# Designing a minibinder for an EF-hand protein

Our target was a Ca2+-binding EF-hand superfamily protein from Streptosporangiales.

Target sequence: MAVGVKENSRLEERFRLWDADGNGVIERSDFETEADGIITALGAQGTPAGTELKRAYLAMFDHLANAAGTERMDKPEFLRVAEQEIISKGDAGFSTVVAPTIQAIVKVLDTDGDGEVSPAEMAKWFDAIGLDQGAADEAFRQLDADGSGQLSVNELVDAVRDYHLGRNDIPLLGA

Starting minibinder sequence: SEEARRELVRRLKRRLEENADRMSNIELFFIAFFDLLRSPELTREERKEVMSHLFRIMEEKRRRAQ

Predicted structure:
């Protein structure tokens, strides 16, 4: 049994997300489908950022599949290799396997490339999921708890890293 | 189908509830956001329902932290 059962429950949810067809295994096509869906929804088709997102997703799959010795990973296999290649290796595992995909997603979301998410960008994201300006403004208000008027892309990446690694329970916003 | 969509909505809301105390509001937001991106079958009203549920969770967490 891998140490850090709480961290593995987060990986179990990730498995369900990636198993797009619900067939109980993760295949390369599941990662491709997810990447394509994000690219299409955010209008990044044909852009350098969208191309990099798909490449990063598939590289993440290929790393895990190579470690698993199979291109069809069931849940136990996925949990094992994710624990082995990401969790047990700490920052190095995250940086190698996961971070390129997170950074690629962030670049698709940060269309101006300034490292901050504006209310206008949030509105574009919400339009992509079929929600109106009011919902986008509320989300921005909820996330901008310190009142800076900007959401840092790097803080989002750090929060995802800290969540996946199970590190320190220091609040993201320093309540 | 309509029944399948309602079950999906319930599942997405439950996921937010189950992770509310273990995650930051930013992490919960991205769970909901990407869940909705990957759920093209949901209607606008169903997407609003999920996002509104997130907002209630986020607001409650902030009140408890004060």
């Amino acid at each position: 049994m891998a140490v850090g059962v709480k961290e593995n429950s987060r990986l179990e949810e990730r498995f369900r997300l990636w198993d797009a067809d619900g067939n109980g295994v993760i295949e390369r096509s599941d990662f491709e489908t997810e990447a394509d869906g994000i690219i299409t929804a955010l209008g990044a088709q044909g852009t350098p950022a969208g191309t990099e997102l798909k490449r990063a997703y598939l590289a993440m799959f290929d790393h895990l599949a190579n470690a698993a010795g199979t291109e069809r990973m069931d849940k136990p296999e996925f949990l094992r290799v994710a624990e082995q290649e990401i969790i047990s290796k700490g920052d190095a595992g995250f940086s190698t396997v996961v971070a390129p995909t997170i950074q690629a997603i962030v670049k698709v979301l940060d269309t101006d490339g300034d490292g901050e998410v504006s209310p206008a960008e949030m509105a574009k994201w919400f339009d992509a999921i079929g929600l109106d300006q009011g919902a986008a403004d509320e989300a921005f208000r909820q996330l901008d708890a310190d009142g800076s008027g900007q959401l840092s892309v790097n803080e989002l990446v750090d929060a995802v890293r800290d969540y996946h690694l199970g590190r320190n329970d220091i609040p993201l916003l320093g309540a | 189908s309509e029944e399948a969509r309602r079950e999906l909505v319930r599942r997405l809301k439950r996921r937010l509830e189950e992770n509310a105390d273990r995650m930051s509001n930013i992490e919960l937001f991205f769970i909901a956001f990407f869940d909705l991106l990957r759920s093209p079958e949901l209607t606008r009203e169903e997407r609003k329902e999920v996002m509104s549920h997130l907002f209630r969770i986020m607001e409650e967490k902030r009140r408890r932290a004060q």

Nothing here was tested at the bench: every structure and every change in binding came from a model's prediction.

## 1. M51Y

We begin in the binder's third helix, with M51Y. The methionine lay against the target's F126 and L131.

This candidate was expected to reduce affinity. The model could not place it reliably, so we had no new contacts to trust. Perhaps a rigid ring fitted poorly where a flexible chain had been. The starting design remained the running best.

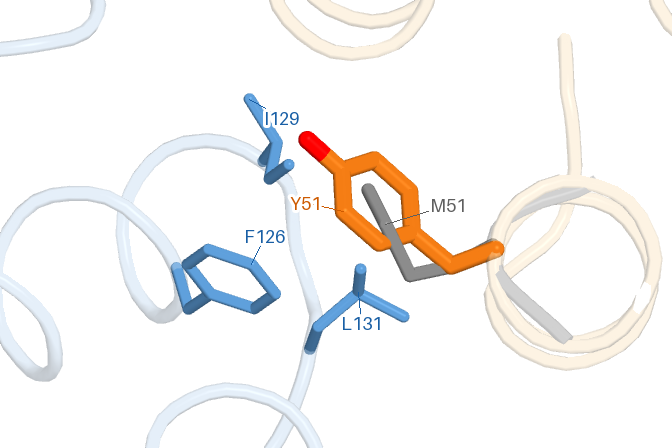
M51Y beside target F126, I129 and L131, with the old side chain in gray, the new one in orange and the target's residues in blue. Each close-up shows one of several predicted models, with close polar atoms joined by dashes; a bond that most other predictions lack is treated as absent in the text.

## 2. L36F

Next came L36F, in the binder's second helix, where the leucine touched the target's I129.

Here too, the mutation was expected to reduce affinity, and the binder's position became uncertain. Phenylalanine is hydrophobic like leucine, so its extra bulk or flat shape was the likelier problem. We kept L36.

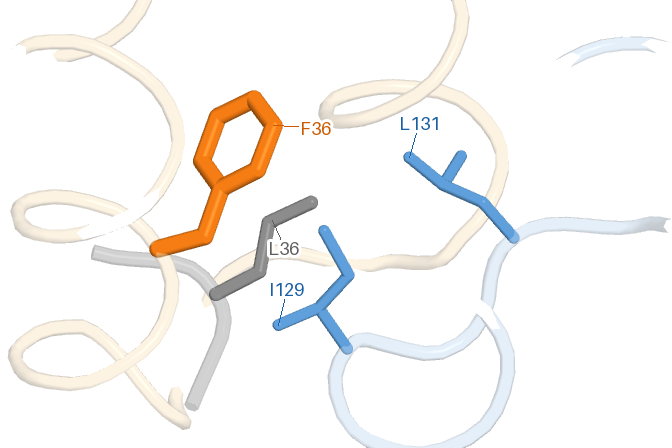
L36F with target I129 and L131.

## 3. I31N, F33Y and D35E

This candidate combined I31N, F33Y and D35E, all in the second helix. Neither I31 nor D35 had a steady partner, while F33 sat among the target's L109, W125 and I129.

Together they were expected to enhance affinity, and all three entered the running best. Y33 stayed against W125 and I129 and added a hydrogen bond to the W125 backbone. N31 reached the target's Y163 and I170, while E35 still had no regular contact. Tyrosine offers an attractive explanation, since it keeps the ring and adds a polar anchor, but this candidate could not apportion the credit.

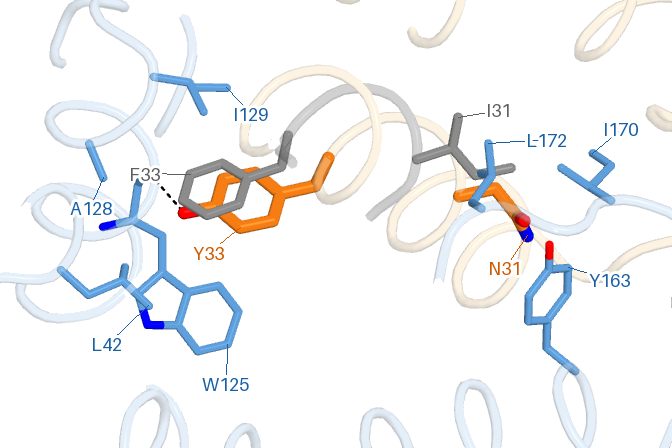
F33Y and I31N with target residues including W125, I129, Y163 and I170.

## 4. E59N

Back in the third helix, we had E59N. The glutamate formed a salt bridge with the target's R141 and a hydrogen bond with Q142, but also lay near the negatively charged E138.

Affinity was expected to stay about the same, so the running best kept E59. The shorter, neutral asparagine only brushed Q142. Losing an attraction and a repulsion together may have left little net change.

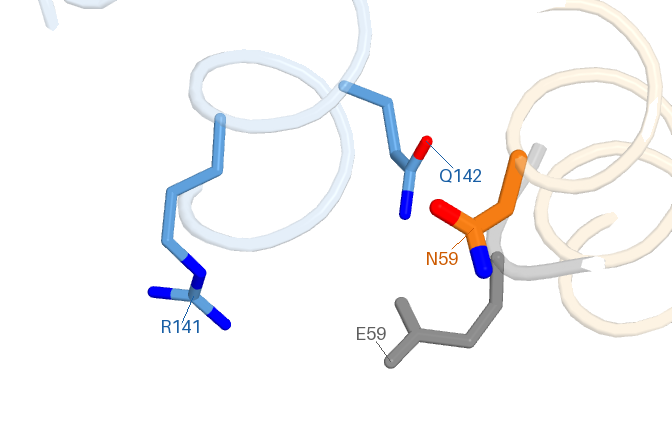
E59N with target R141 and Q142.

## 5. F34H

Now consider F34H, in the binder's second helix. The phenylalanine rested on the target's I105 and L109.

The expected effect was to reduce affinity. Histidine instead met the target's I38 and hydrogen-bonded to Y57, and some binder contacts elsewhere disappeared. The new bond apparently did not repay the loss of hydrophobic contact, and the mutation was dropped.

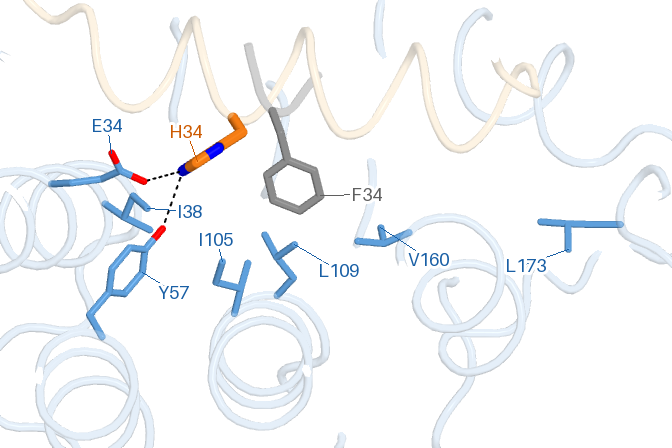
F34H with target residues including I38, Y57, I105 and L109.

## 6. F34L

F34L replaced that same phenylalanine, which lay against target I105 and L109.

Leucine was expected to enhance affinity, and it joined the running best. It retained the I105 contact. Nearby, the binder's E35 gained a salt bridge to target R14, and the binder's R38 settled against target L172. A smaller side chain that was still hydrophobic may have let this stretch of helix seat better.

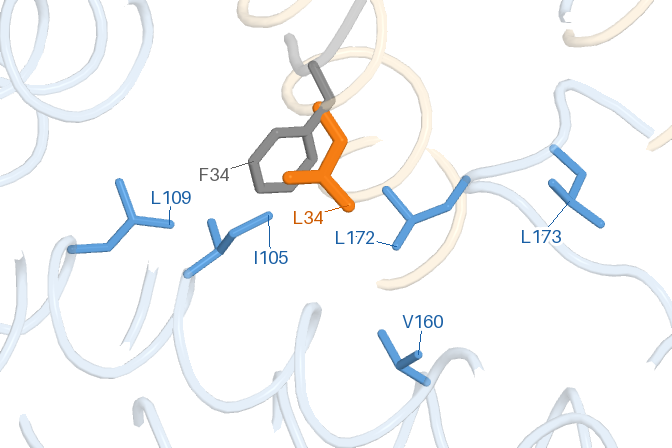
F34L with target residues including I105, L109 and L172.

## 7. L34F, E41Q and E46D

Here L34F came with E41Q and E46D. The binder's L34 touched target I105, its loop residue E41 grazed target L17, and E46, in the third helix, had no steady partner.

No real change in affinity was expected, and the running best stood. F34 still met I105, Q41 still grazed L17, and D46 remained unengaged. The mutations might each have been neutral, or their effects might have cancelled.

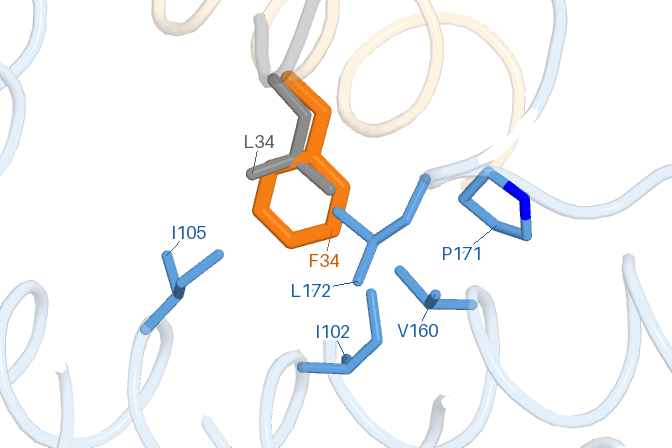
L34F with target residues including I102, I105 and V160.

## 8. I26A

I26A took us to the beginning of the second helix, where the isoleucine leaned on the target's E155 and L156.

This left the expected affinity essentially unchanged. Alanine made only faint contact with target L143 and L156, which suggested that the isoleucine's bulk contributed little. The running best nevertheless kept I26.

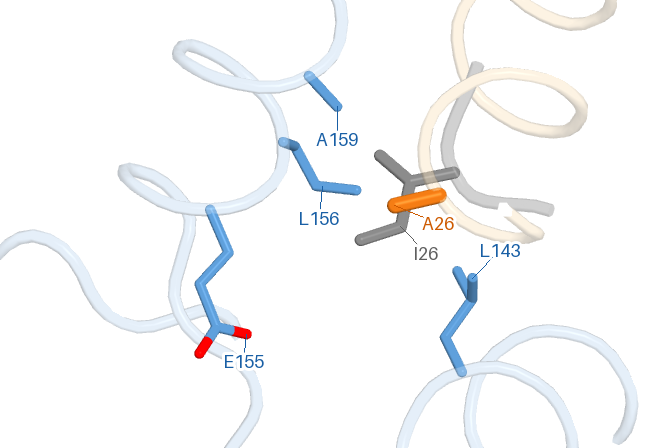
I26A with target L143, E155, L156 and A159.

## 9. I26A, N31M and E35F

I26A then returned alongside N31M and E35F. In the running best, I26 touched target E155 and L156, N31 just reached target P171, and E35 paired with target R14.

The trio was expected neither to enhance nor to reduce affinity, and was set aside. A26 again made light contacts, M31 lay against target Y163, and F35 exchanged the salt bridge for contact with target A175. These positions seemed tolerant, although gains could have masked losses.

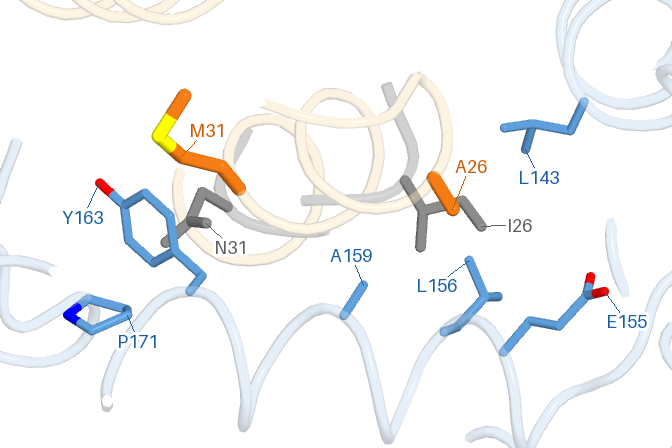
I26A and N31M with target residues including L156, Y163 and P171.

## 10. M51F

With M51F we revisited the binder's methionine beside target F126 and L131.

Phenylalanine was expected to reduce affinity, so M51 stayed. The ring touched both old partners and target I129 as well, but the binder's F55 lost its contact with F126. Since tyrosine had also fared worse, its hydroxyl was probably not the whole problem. The site seemed to prefer a slim, adaptable chain to an aromatic ring.

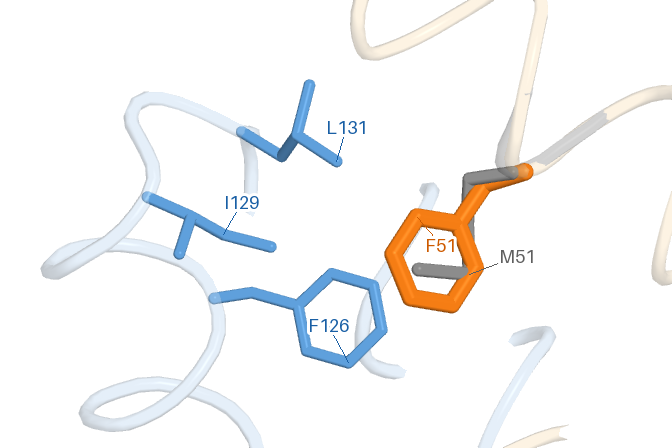
M51F with target F126, I129 and L131.

## 11. F30L, Y33K and L36V

F30L, Y33K and L36V all lay along one face of the second helix. F30 contacted the target's I102, V106 and V160. Y33 nestled among target L109, W125 and I129, with its hydrogen bond to the W125 backbone, and L36 touched I129.

This combination was expected to reduce affinity sharply, and we left it behind. The model found no dependable binding arrangement. Shrinking two hydrophobic side chains while putting a charge among nonpolar residues plausibly undermined the core, though no single mutation could be blamed.

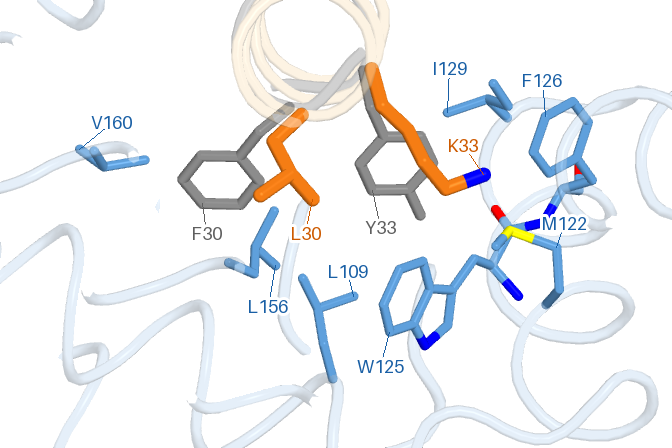
Y33K and F30L laid onto the earlier design's pose, with target residues including L109, W125, I129 and V160.

## 12. L36I, R38E and M58A

The next candidate carried L36I, R38E and M58A. L36 touched target I129, and M58 lay against target Q142 and L143. The binder's R38, though near the positive R14 of the target, formed a salt bridge with target E34 and both touched L172 and hydrogen-bonded to its backbone.

The set was expected to reduce affinity greatly, and the running best was unchanged. I36 still met I129, but E38 made only glancing contacts and A58 scarcely reached Q142. The binder's E35 also lost its bridge to R14. Reversing a charge beside target E34 and removing the methionine's bulk were both plausible causes.

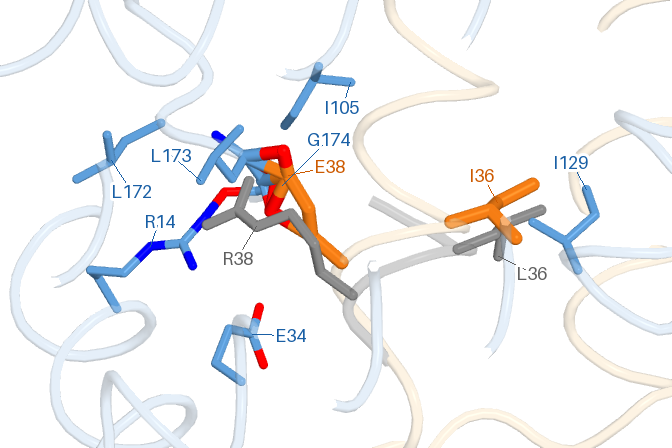
R38E and L36I with target residues including R14, E34, I129 and L172.

## 13. E27D, Y33F and R38Q

Then came E27D, Y33F and R38Q, all in the second helix. E27 touched target A159, Y33 hydrogen-bonded to the target's W125 backbone, and R38 engaged target E34 and L172.

These mutations were expected to reduce affinity by a wide margin, and none was kept. D27 and F33 preserved their packing, but F33 had no hydroxyl to offer. Q38 touched target E34 and hydrogen-bonded to R14, while giving up the salt bridge and the hold on L172. The lost polar anchors were likely suspects, but their effects could not be separated.

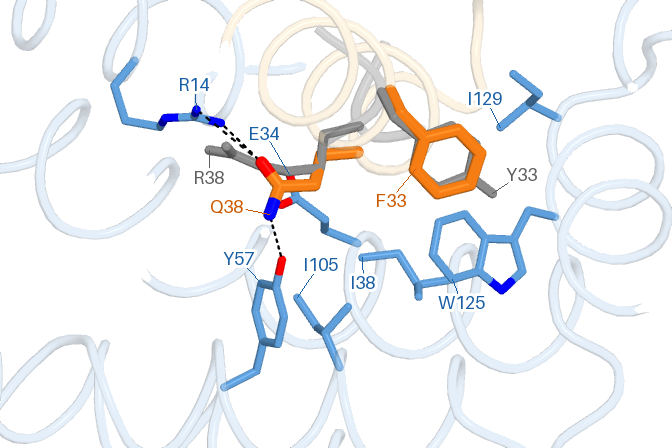
R38Q and Y33F with target residues including R14, E34, W125 and I129.

## 14. E18N

E18N moved us to the binder's first helix, where the glutamate only skimmed the target's K6 and R10.

This single mutation was expected to reduce affinity steeply, so E18 stayed. The binder could no longer be placed with confidence. Such light contacts did not explain so large an effect. The negative charge may have mattered near those basic residues, or asparagine may have destabilized the helix.

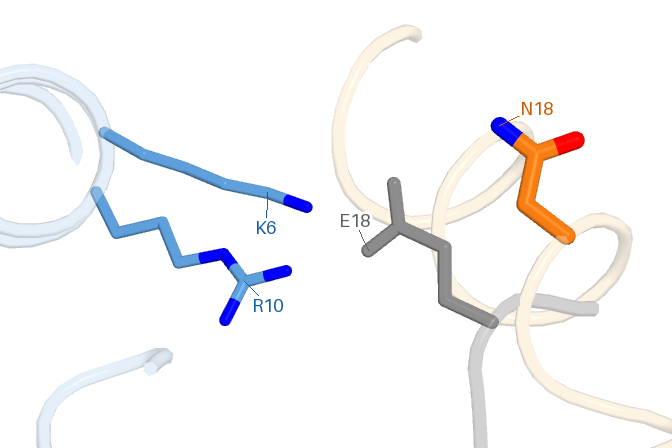
E18N laid onto the earlier design's pose, with target K6 and R10.

## 15. F30H

F30H changed the binder's ring that sat against target I102, V106 and V160.

Histidine was expected to reduce affinity severely, and it was discarded. Again the modelled complex was unreliable. A smaller, polar ring probably suited this hydrophobic pocket poorly, and this time we could attribute the loss to position 30 alone.

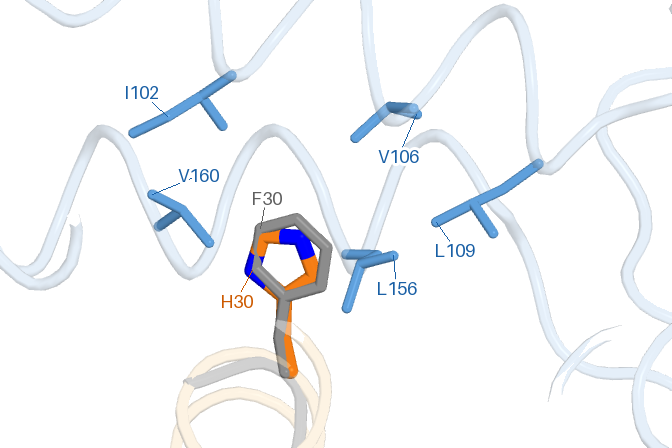
F30H laid onto the earlier design's pose, with target I102, V106, L109, L156 and V160.

## 16. E41Q

E41Q now appeared by itself, in the loop after the second helix, where the glutamate grazed target L17.

It was expected to enhance affinity, and this candidate became the running best. Glutamine grazed L17 just as before, so the contacts did not account for the gain. Removing a charge near a nonpolar residue may have helped. In candidate 7, the return to F34 may have hidden this benefit.

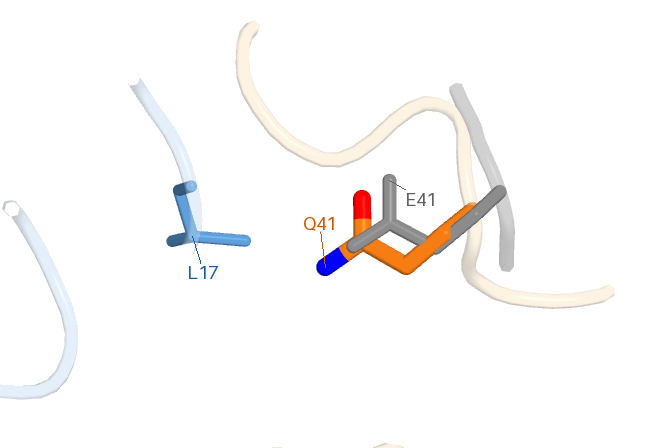
E41Q with target L17.

## What the target wanted

The best design overall was candidate 16, carrying I31N, F33Y, F34L, D35E and E41Q. It was expected to bind far more strongly than the starting design, and its interface was modelled with confidence.

Final sequence: SEEARRELVRRLKRRLEENADRMSNIELFFNAYLELLRSPQLTREERKEVMSHLFRIMEEKRRRAQ

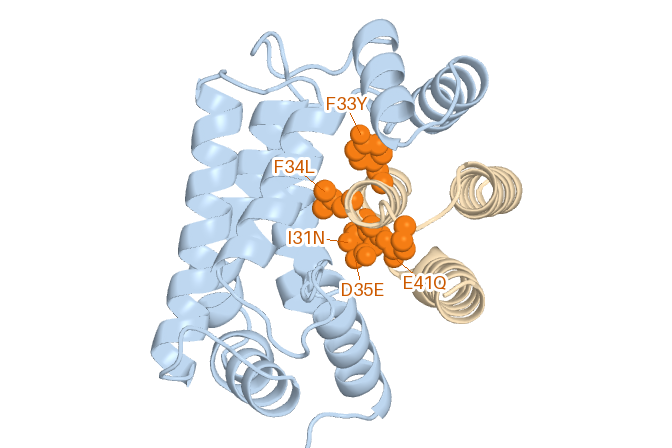
The whole final complex, with the target in pale blue, the binder in pale orange and the side chains that differ from the start as orange spheres.

The predictions favored a hydrophobic face on the binder's second helix, with side chains of the right size. That meant phenylalanine at 30 against target V106, L156 and V160, leucine at 34 against I105, and leucine at 36 against I129. On the third helix, they favored flexible methionine at 51 beside target F126 and L131. The binder's F29, L37 and F55 also lined the interface, but were never varied.

Around that core, the favored designs had Y33 bonded to the target's W125 backbone, R38 engaging target E34 and L172, and M58 against target Q142 and L143, although the evidence for each came only from combined mutations. Single mutations supported glutamate over asparagine at 18 and glutamine over glutamate at 41. Binder positions 26 and 59, and perhaps 31 and 35, left more freedom.

What the predictions told us to avoid was histidine at 30 or 34, aromatic rings at 36 or 51 and, more tentatively, a charge at 33 or the loss of arginine at 38. Above all, they favored a good fit over extra bulk.